User: The target is an exonuclease domain-containing protein from Rhodobacterales.

Its sequence is: MTDLVFIDLEASSLSEDSWPIELGICWLDEREKLRTGSKLIKPHPSWPSSAWSDASQKIHRITLAELENADDATDVAKWAFEVLADALLVSDAVDFDQRWLNRLMDTTSSSRSLKLISVQEAARQCFSSDAMSMFFRAYARGHSTHRAADDALRVGQAWRAALRKERRALAKN

The starting design, a 76-residue minibinder, is: GHMEPEDLDPFGFSDEVREKLREIIEESIEDGATFQQQADRIWKYVDANVDKISLDDIKKVIDMYKELGNIYVPNN

A model of the two together, with the target as the first chain:
Amino acid sequence: MTDLVFIDLEASSLSEDSWPIELGICWLDEREKLRTGSKLIKPHPSWPSSAWSDASQKIHRITLAELENADDATDVAKWAFEVLADALLVSDAVDFDQRWLNRLMDTTSSSRSLKLISVQEAARQCFSSDAMSMFFRAYARGHSTHRAADDALRVGQAWRAALRKERRALAKN
Amino acid sequence: GHMEPEDLDPFGFSDEVREKLREIIEESIEDGATFQQQADRIWKYVDANVDKISLDDIKKVIDMYKELGNIYVPNN
């Protein structure tokens, strides 16, 4: 199994022309401790300001002022590629996250891409049915804060619970 | 694929929001809209009514679209 990273993005809205505002990641270190990281994303000049939603802002609570002080989108994209290119990237909202991640990566001058897979596909590849059930039960007990690192952590916590279930089952057999 | 009106049921929207969302979905199906086109229509309604729709219902719209996107948009 390659290294796994759980990813979440927050965005300006849910519309087709929306753009990413926060990238969050979560991974298990070698001692199975959950680690997180996040970056706010300064809006790229090519992204339409009309895709900024007041309704979305009431939920994620990130202001445009905070974003104007954040790292440039191109720099965040370069960082994301450096850190994530060799990992298996897992999302609980793959349709939206892939589009927002693609929009972020498109700010670079190179043909860089980061491919996501769904938590359903990742769990199918890694777990027996009992551990997969543990994953989804643990996931359902969590809740979204609509902040990228926290929402990535929710997936990572459920994944760790499933890993431990799988290992207990294998140890007894 | 596209969203169906009954996809709203598990999320527990308030009655007023649920009925409006059902109306939007039904019209979008008649118009041949894709899942993303349905999302755009629903989000325009939410943005236009941001002061009238509860924070809880707005969160539910966001959570619903993230969850249903895994179902109605094929993963490669």

What is the site like?

Expert: On the target, a loop carrying Leu14 and Glu16 lies beside a mostly helical stretch from Ser53 to Arg61. The site also takes in Glu10, His146 and the segment from Asp92 to Trp100, mixing hydrophobic and charged surfaces. The binder faces it mainly with helices 3 and 4. Every structure and effect here comes from a prediction, with no binding measurements behind it. Each variant is compared with the reference, meaning the best design so far.

User: What happens with Asp47→Tyr and Lys66→Ile?

Expert: This variant scores below the starting design. Asp47, in helix 3, hydrogen-bonds to target Ser53, while Lys66, in helix 4, forms salt bridges with target Asp8 and Glu10. Isoleucine cannot pair with those acids, which may contribute, but the variant cannot be placed reliably, so its contacts are unknown.

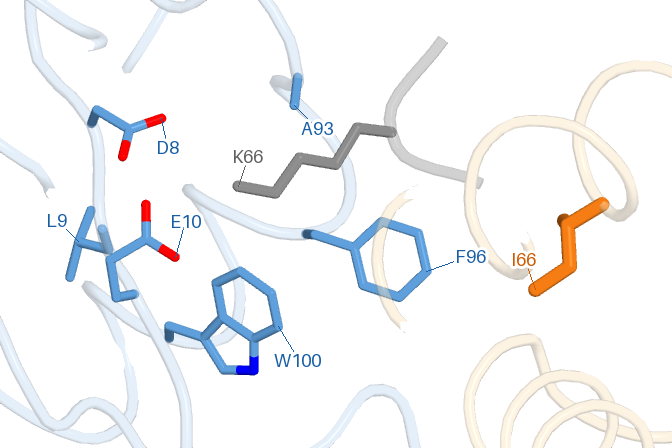
Lys66→Ile is overlaid on the reference pose near target Asp8, Glu10 and Ala93, with the old side chain gray, the new one orange and target residues blue. Throughout, dashed lines are the polar contacts of just the one model drawn; only those that persist from model to model count as bonds in the text.

User: How about Trp43→Phe, Ile62→Leu and Tyr65→Asp?

Expert: Together they give a predicted loss. All three original residues rest against target Leu14, and Tyr65 also meets target Phe96. A charged aspartate plausibly suits that hydrophobic patch poorly, though the new pose is too uncertain to confirm this.

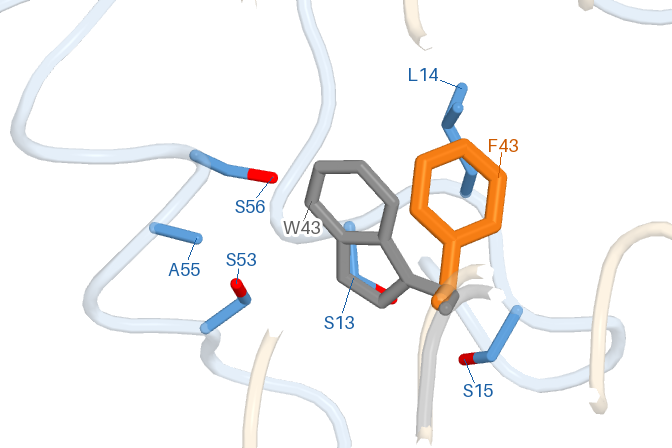
Trp43→Phe is overlaid on the reference pose beside target Leu14, Ser53, Ala55 and Ser56.

User: And Trp43→Met with Asn76→His?

Expert: Predicted binding is greatly improved, and this becomes the reference. In helix 3, Trp43 touches target Leu14, Ala55 and Ser56 and hydrogen-bonds to Ser53; methionine keeps only Leu14. However, binder Phe35 now reaches target Phe96, binder Asp40 meets target Ser15, and binder Asp47 bonds to the backbone of target Ala55. A slimmer, flexible side chain may let the helix settle better. Loop position 76 only grazes target Lys115 either way, but the two changes are not tested apart.

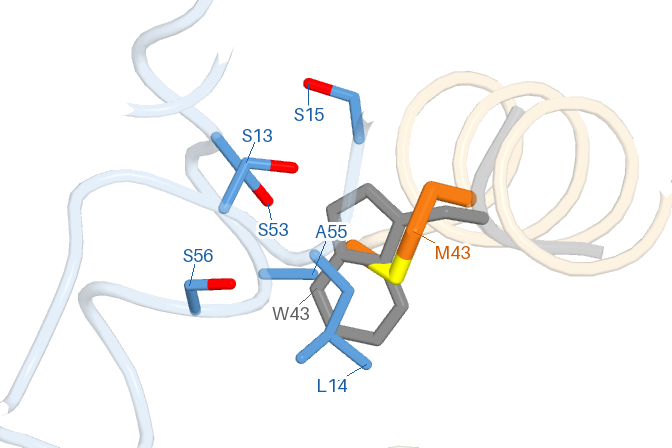
Trp43→Met is shown with target Leu14, Ser53, Ala55 and Ser56.

User: What do Phe35→Ile, Leu55→Phe and Tyr65→Phe do?

Expert: They rank far lower than the reference. Ile35 loses hold of target Phe96, and Phe55 keeps target Ile59 but leaves Lys58. The salt bridge from binder Asp51 to that lysine also disappears. Phe65 retains the tyrosine's partners, so the contacts cast more suspicion on the other changes.

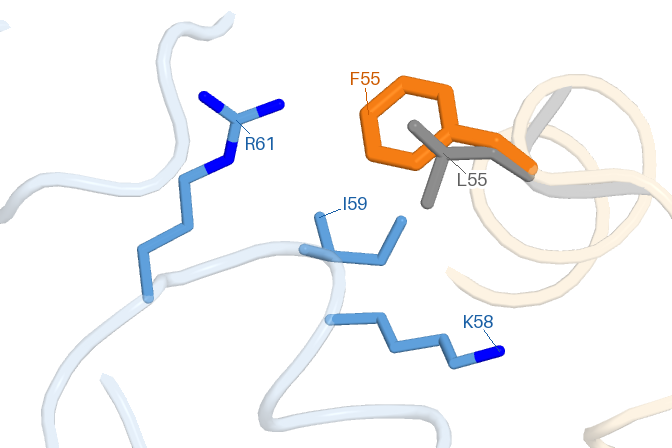
Leu55→Phe appears beside target Lys58, Ile59 and Arg61.

User: What about Lys59→Ala and Val73→Gly?

Expert: The pair brings a predicted gain and is carried forward. Ala59, in helix 4, touches target Ile59 as the lysine does, while loop residue Gly73 largely gives up valine's contact with target Asp95. These contacts do not explain the gain.

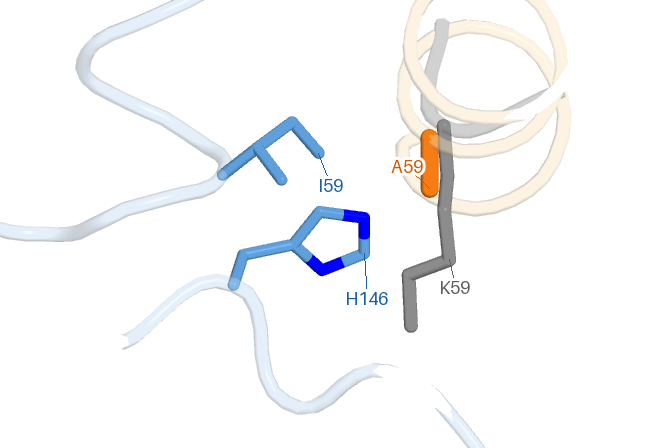
Lys59→Ala is shown with target Ile59 and His146.

User: How do Gln36→His and Ile62→Trp fare?

Expert: They rank about level with the reference, which stays. His36 keeps a hydrogen bond to target Arg99 and exchanges one to the Leu14 backbone for one to Asp95. Trp62 stays on target Leu14 but leaves Ile59 and His146 for neighbors including Ser56 and Trp100. The gains and losses may cancel.

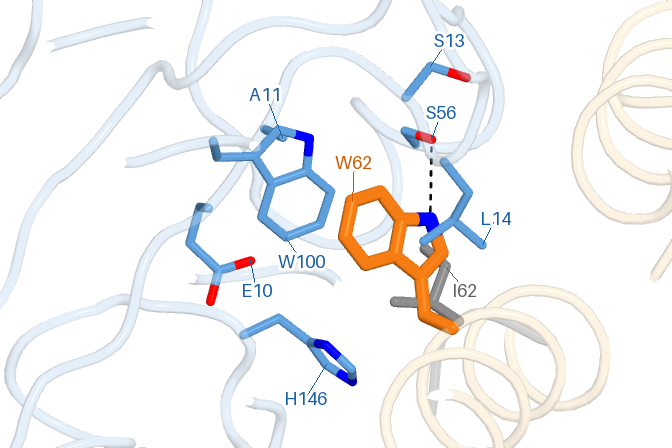
Ile62→Trp sits among target Leu14, Ser56, Trp100 and His146.

User: And Asp40→Ala with Lys66→His?

Expert: That combination is predicted to be very damaging. Ala40 cannot make aspartate's hydrogen bond to the backbone of target Glu16. His66 still touches target Ala93 but loses Trp100 and the salt bridge with Glu10. Histidine, shorter and mostly neutral, is probably a poor substitute for lysine beside that acid.

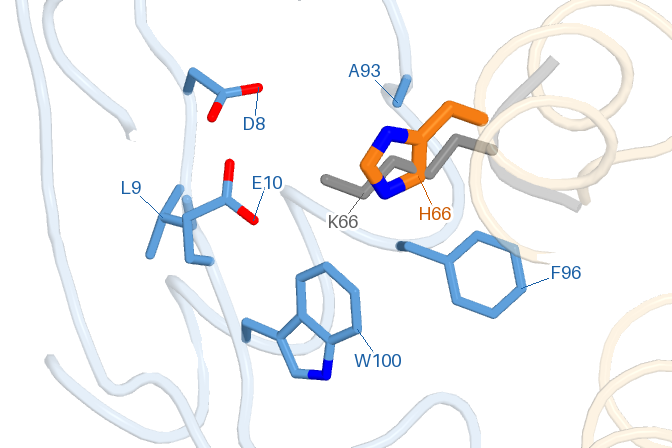
Lys66→His is shown with target Glu10, Ala93 and Trp100.

User: What follows from Val50→Phe, Leu55→Glu and Val61→Tyr?

Expert: The variant scores far below the reference. Each new side chain adds a contact: Phe50 with target Asp54, Glu55 with target Arg61, and Tyr61 with target Leu14. Yet binder Met43 loses that leucine, and binder Asp40 loses target Ser15 and its bond to the Glu16 backbone. The added rings may disturb how helix 3 sits.

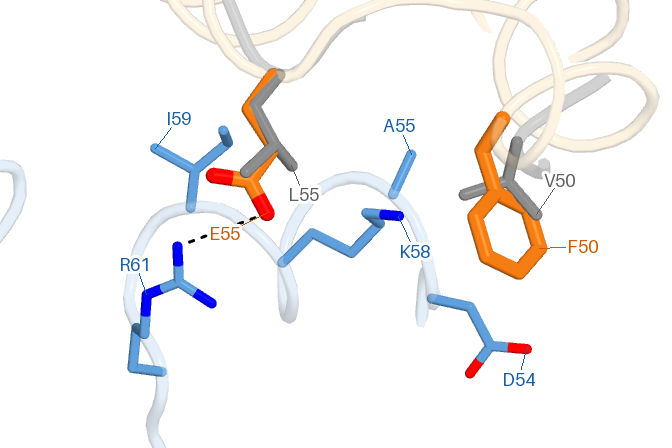
Val50→Phe and Leu55→Glu appear with target Asp54, Lys58 and Arg61.

User: What about Asp47→Pro and Leu55→Gln?

Expert: Predicted binding is sharply reduced. In the reference, Asp47 hydrogen-bonds to target Ser53 and the backbone of Asp54 and Ala55, while binder Leu55 leans on target Lys58. Proline lacks the carboxylate and tends to disrupt helices, a plausible cause, although there is no dependable pose to inspect.

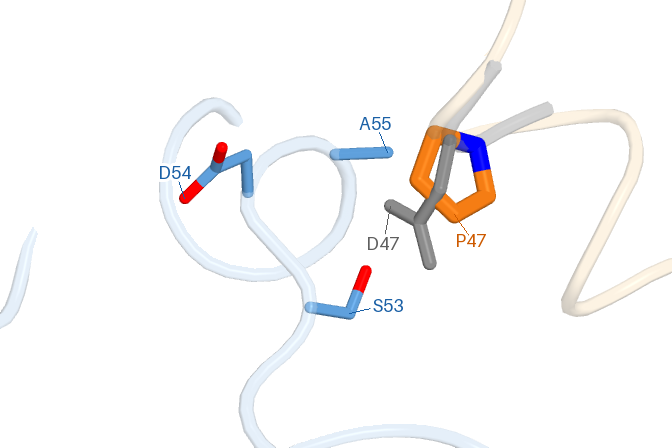
Asp47→Pro is overlaid on the reference pose near target Ser53, Asp54 and Ala55.

User: How do Tyr45→Phe and Asn70→Asp compare?

Expert: They are predicted to be tolerated, without displacing the reference. Position 45 has no lasting target contact in either form. In helix 4, Asn70 bonds to the backbone of target Asp92 and Val94, whereas aspartate uses that of Val94 and Asp95, apparently an adequate alternative.

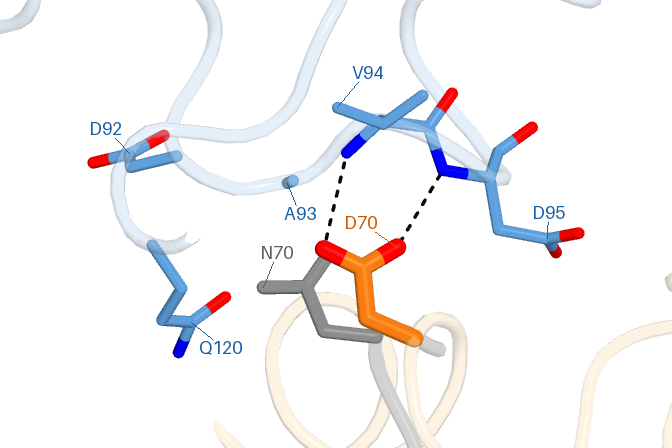
Asn70→Asp is shown with target Asp92, Val94 and Asp95.

User: And Gly69→Ala with Asn70→Gln?

Expert: This variant ranks lower. Ala69 gains contact with target Asp95 and Phe96, but binder Phe35 loses that ring. Gln70 keeps the backbone bond to target Asp92 and trades Val94 for Gln120. Extra bulk may fit this end of helix 4 poorly.

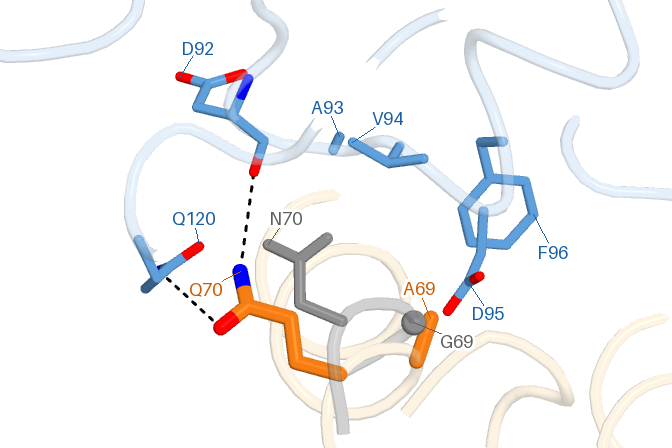
Gly69→Ala and Asn70→Gln appear with target Asp92, Val94, Phe96 and Gln120.

User: What do Val50→Thr and Ile62→Val give?

Expert: A predicted loss. Thr50 keeps target Ala55 and has a backbone hydrogen bond with Lys58, but no longer nestles against that lysine. The shorter Val62 retains target His146 while losing Leu14 and Ile59. Thinner hydrophobic coverage is a likely explanation.

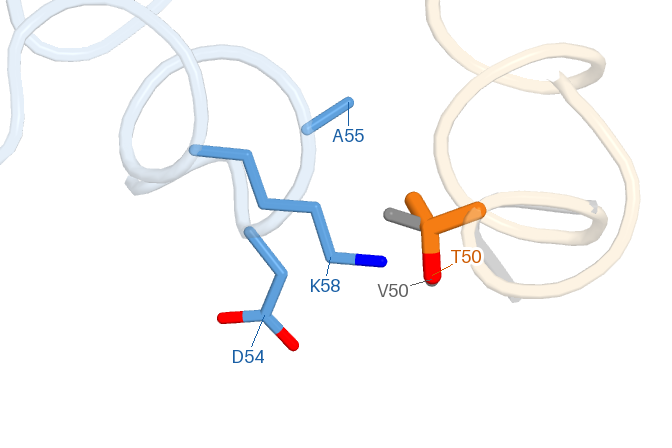
Val50→Thr is shown beside target Asp54, Ala55 and Lys58.

User: What about Asp47→Glu and Leu55→Phe?

Expert: They score far below the reference. Glu47 preserves aspartate's hydrogen bonds, Phe55 shifts from target Lys58 to Ile59, and binder Asp40 loses target Ser15. Phe55 again accompanies a large loss, but never alone, and these modest shifts do not explain its size.

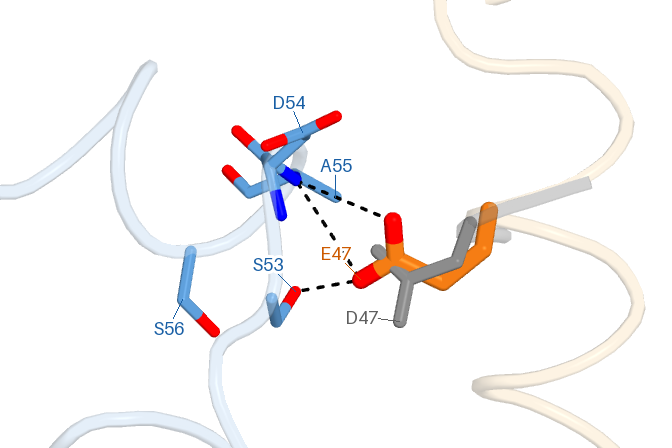
Asp47→Glu appears with target Ser53, Asp54 and Ala55.

User: How does Gln36→His do alongside Asp63→Asn?

Expert: Predicted binding is essentially unchanged, so the reference stands. His36 leaves target Leu14 and Glu16 for Asp95 and Phe96 while keeping Arg99. Asn63 preserves the hydrogen bond to target His146, suggesting that this contact does not need a negative charge.

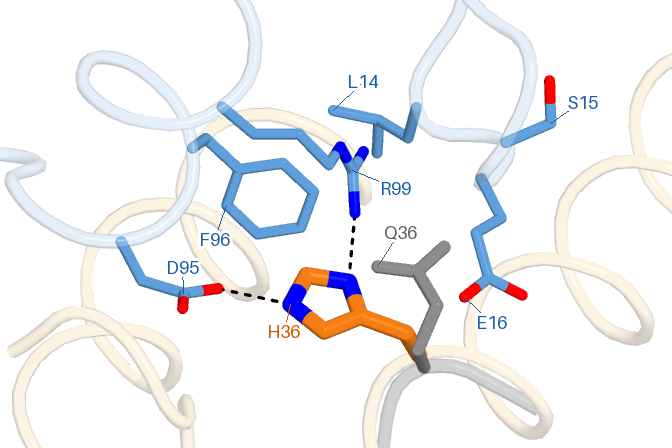
Gln36→His is shown with target Leu14, Glu16, Asp95 and Arg99.

User: And Val50→Arg, Asp63→Leu and Gly69→Ser?

Expert: The predicted loss is large. Arg50 forms a salt bridge with target Asp54 but gives up valine's packing against Ala55 and Lys58. Nonpolar Leu63 cannot hydrogen-bond to target His146. Ser69 touches target Phe96 while binder Phe35 loses it, echoing the Ala69 variant and hinting at crowding.

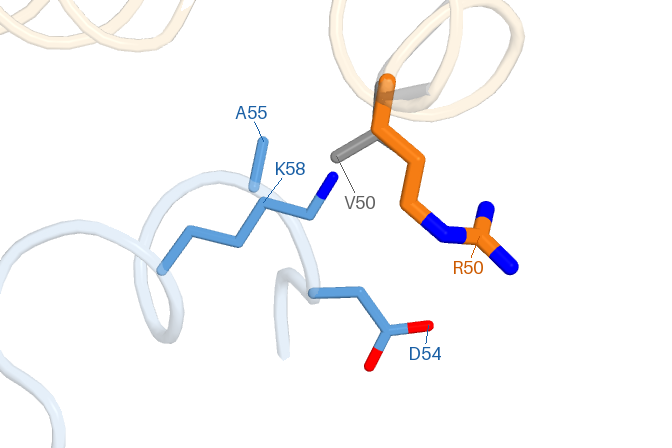
Val50→Arg appears beside target Asp54, Ala55 and Lys58.

User: What happens with Leu55→Glu, Tyr65→Leu and Pro74→Leu?

Expert: This set is predicted to be advantageous and becomes the reference. Glu55 exchanges contact with target Lys58 for a salt bridge with Arg61. Leu65 keeps target Leu14 but releases Phe96. In the loop, where proline only brushes target Asp95, leucine lies against Asp95, Phe96 and Arg99. Charge pairing and loop packing may both help, though Glu55 also appears in a much poorer variant, so its bridge guarantees nothing.

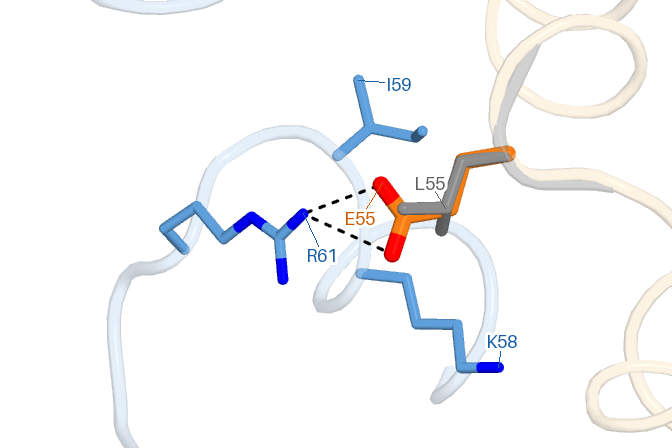
Leu55→Glu is shown with target Lys58, Ile59 and Arg61.

User: What about Asp51→Tyr, Ile58→Leu and Leu65→Ile?

Expert: The variant scores about the same and is not carried forward. Tyr51 loses the salt bridge to target Lys58. Leu58 moves from target Ala55 to that lysine while keeping Ile59, and binder Ile65 touches target Phe96 as well as Leu14. The new packing may offset the lost charge pair.

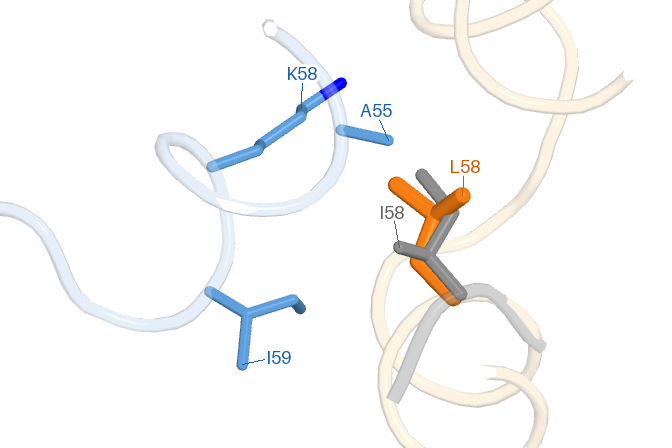
Ile58→Leu appears with target Ala55, Lys58 and Ile59.

User: How do Asp40→Tyr, Glu55→Asn and Leu65→Met fare?

Expert: They rank lower than the reference. Tyr40 loses the bond to the backbone of target Glu16. Asn55 replaces the salt bridge to target Arg61 with a hydrogen bond to Lys58, which loses its pairing with binder Asp51. Met65 keeps target Leu14, but binder Ile62 slips off it. Any of these losses could contribute.

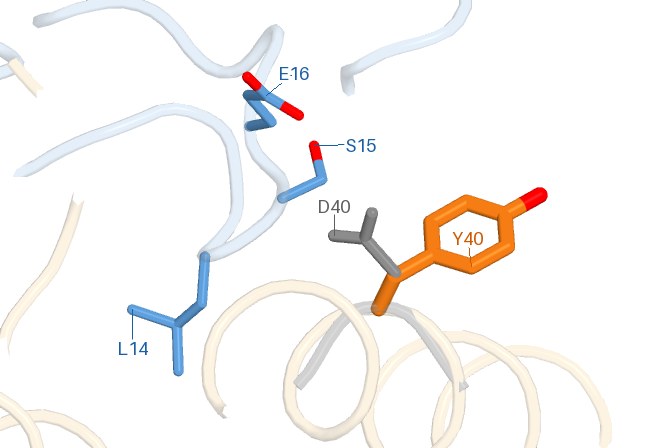
Asp40→Tyr is shown beside target Leu14, Ser15 and Glu16.

User: Which design ranks highest overall?

Expert: The one carrying Trp43→Met, Leu55→Glu, Lys59→Ala, Tyr65→Leu, Val73→Gly, Pro74→Leu and Asn76→His. It scores far above the start, and its interface is predicted with confidence.

Its sequence is: GHMEPEDLDPFGFSDEVREKLREIIEESIEDGATFQQQADRIMKYVDANVDKISEDDIAKVIDMLKELGNIYGLNH

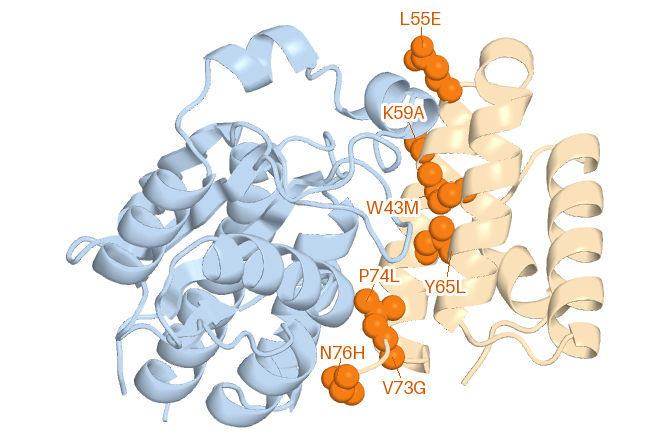
The final complex shows the target in pale blue and the binder in pale orange, with side chains that differ from the start as orange spheres.

User: What does this target want from a binder?

Expert: The predictions favor medium-sized hydrophobic side chains around target Leu14, supplied by binder Met43, Ile62 and Leu65. They also favor nonpolar cover for target Phe96, from binder Phe35 and Leu74, and for target Ala55, from binder Val50 and Ile58.

Around these, the preferred polar contacts are hydrogen bonds to the target backbone from binder Asp40, Asp47 and Asn70, a hydrogen-bonding residue at 63 facing target His146, lysine at 66 opposite target Glu10, and glutamate at 55 opposite target Arg61. Binder positions 36, 51 and 58 appear more adaptable.

Because the changes come in groups, lessons about single positions remain inferences. With that limit, the predictions argue against replacing binder Asp40, Asp47, Val50 or Lys66, enlarging Gly69, or placing phenylalanine at 55 or aspartate at 65. Added contacts often fail to raise the ranking when existing ones are lost along the way.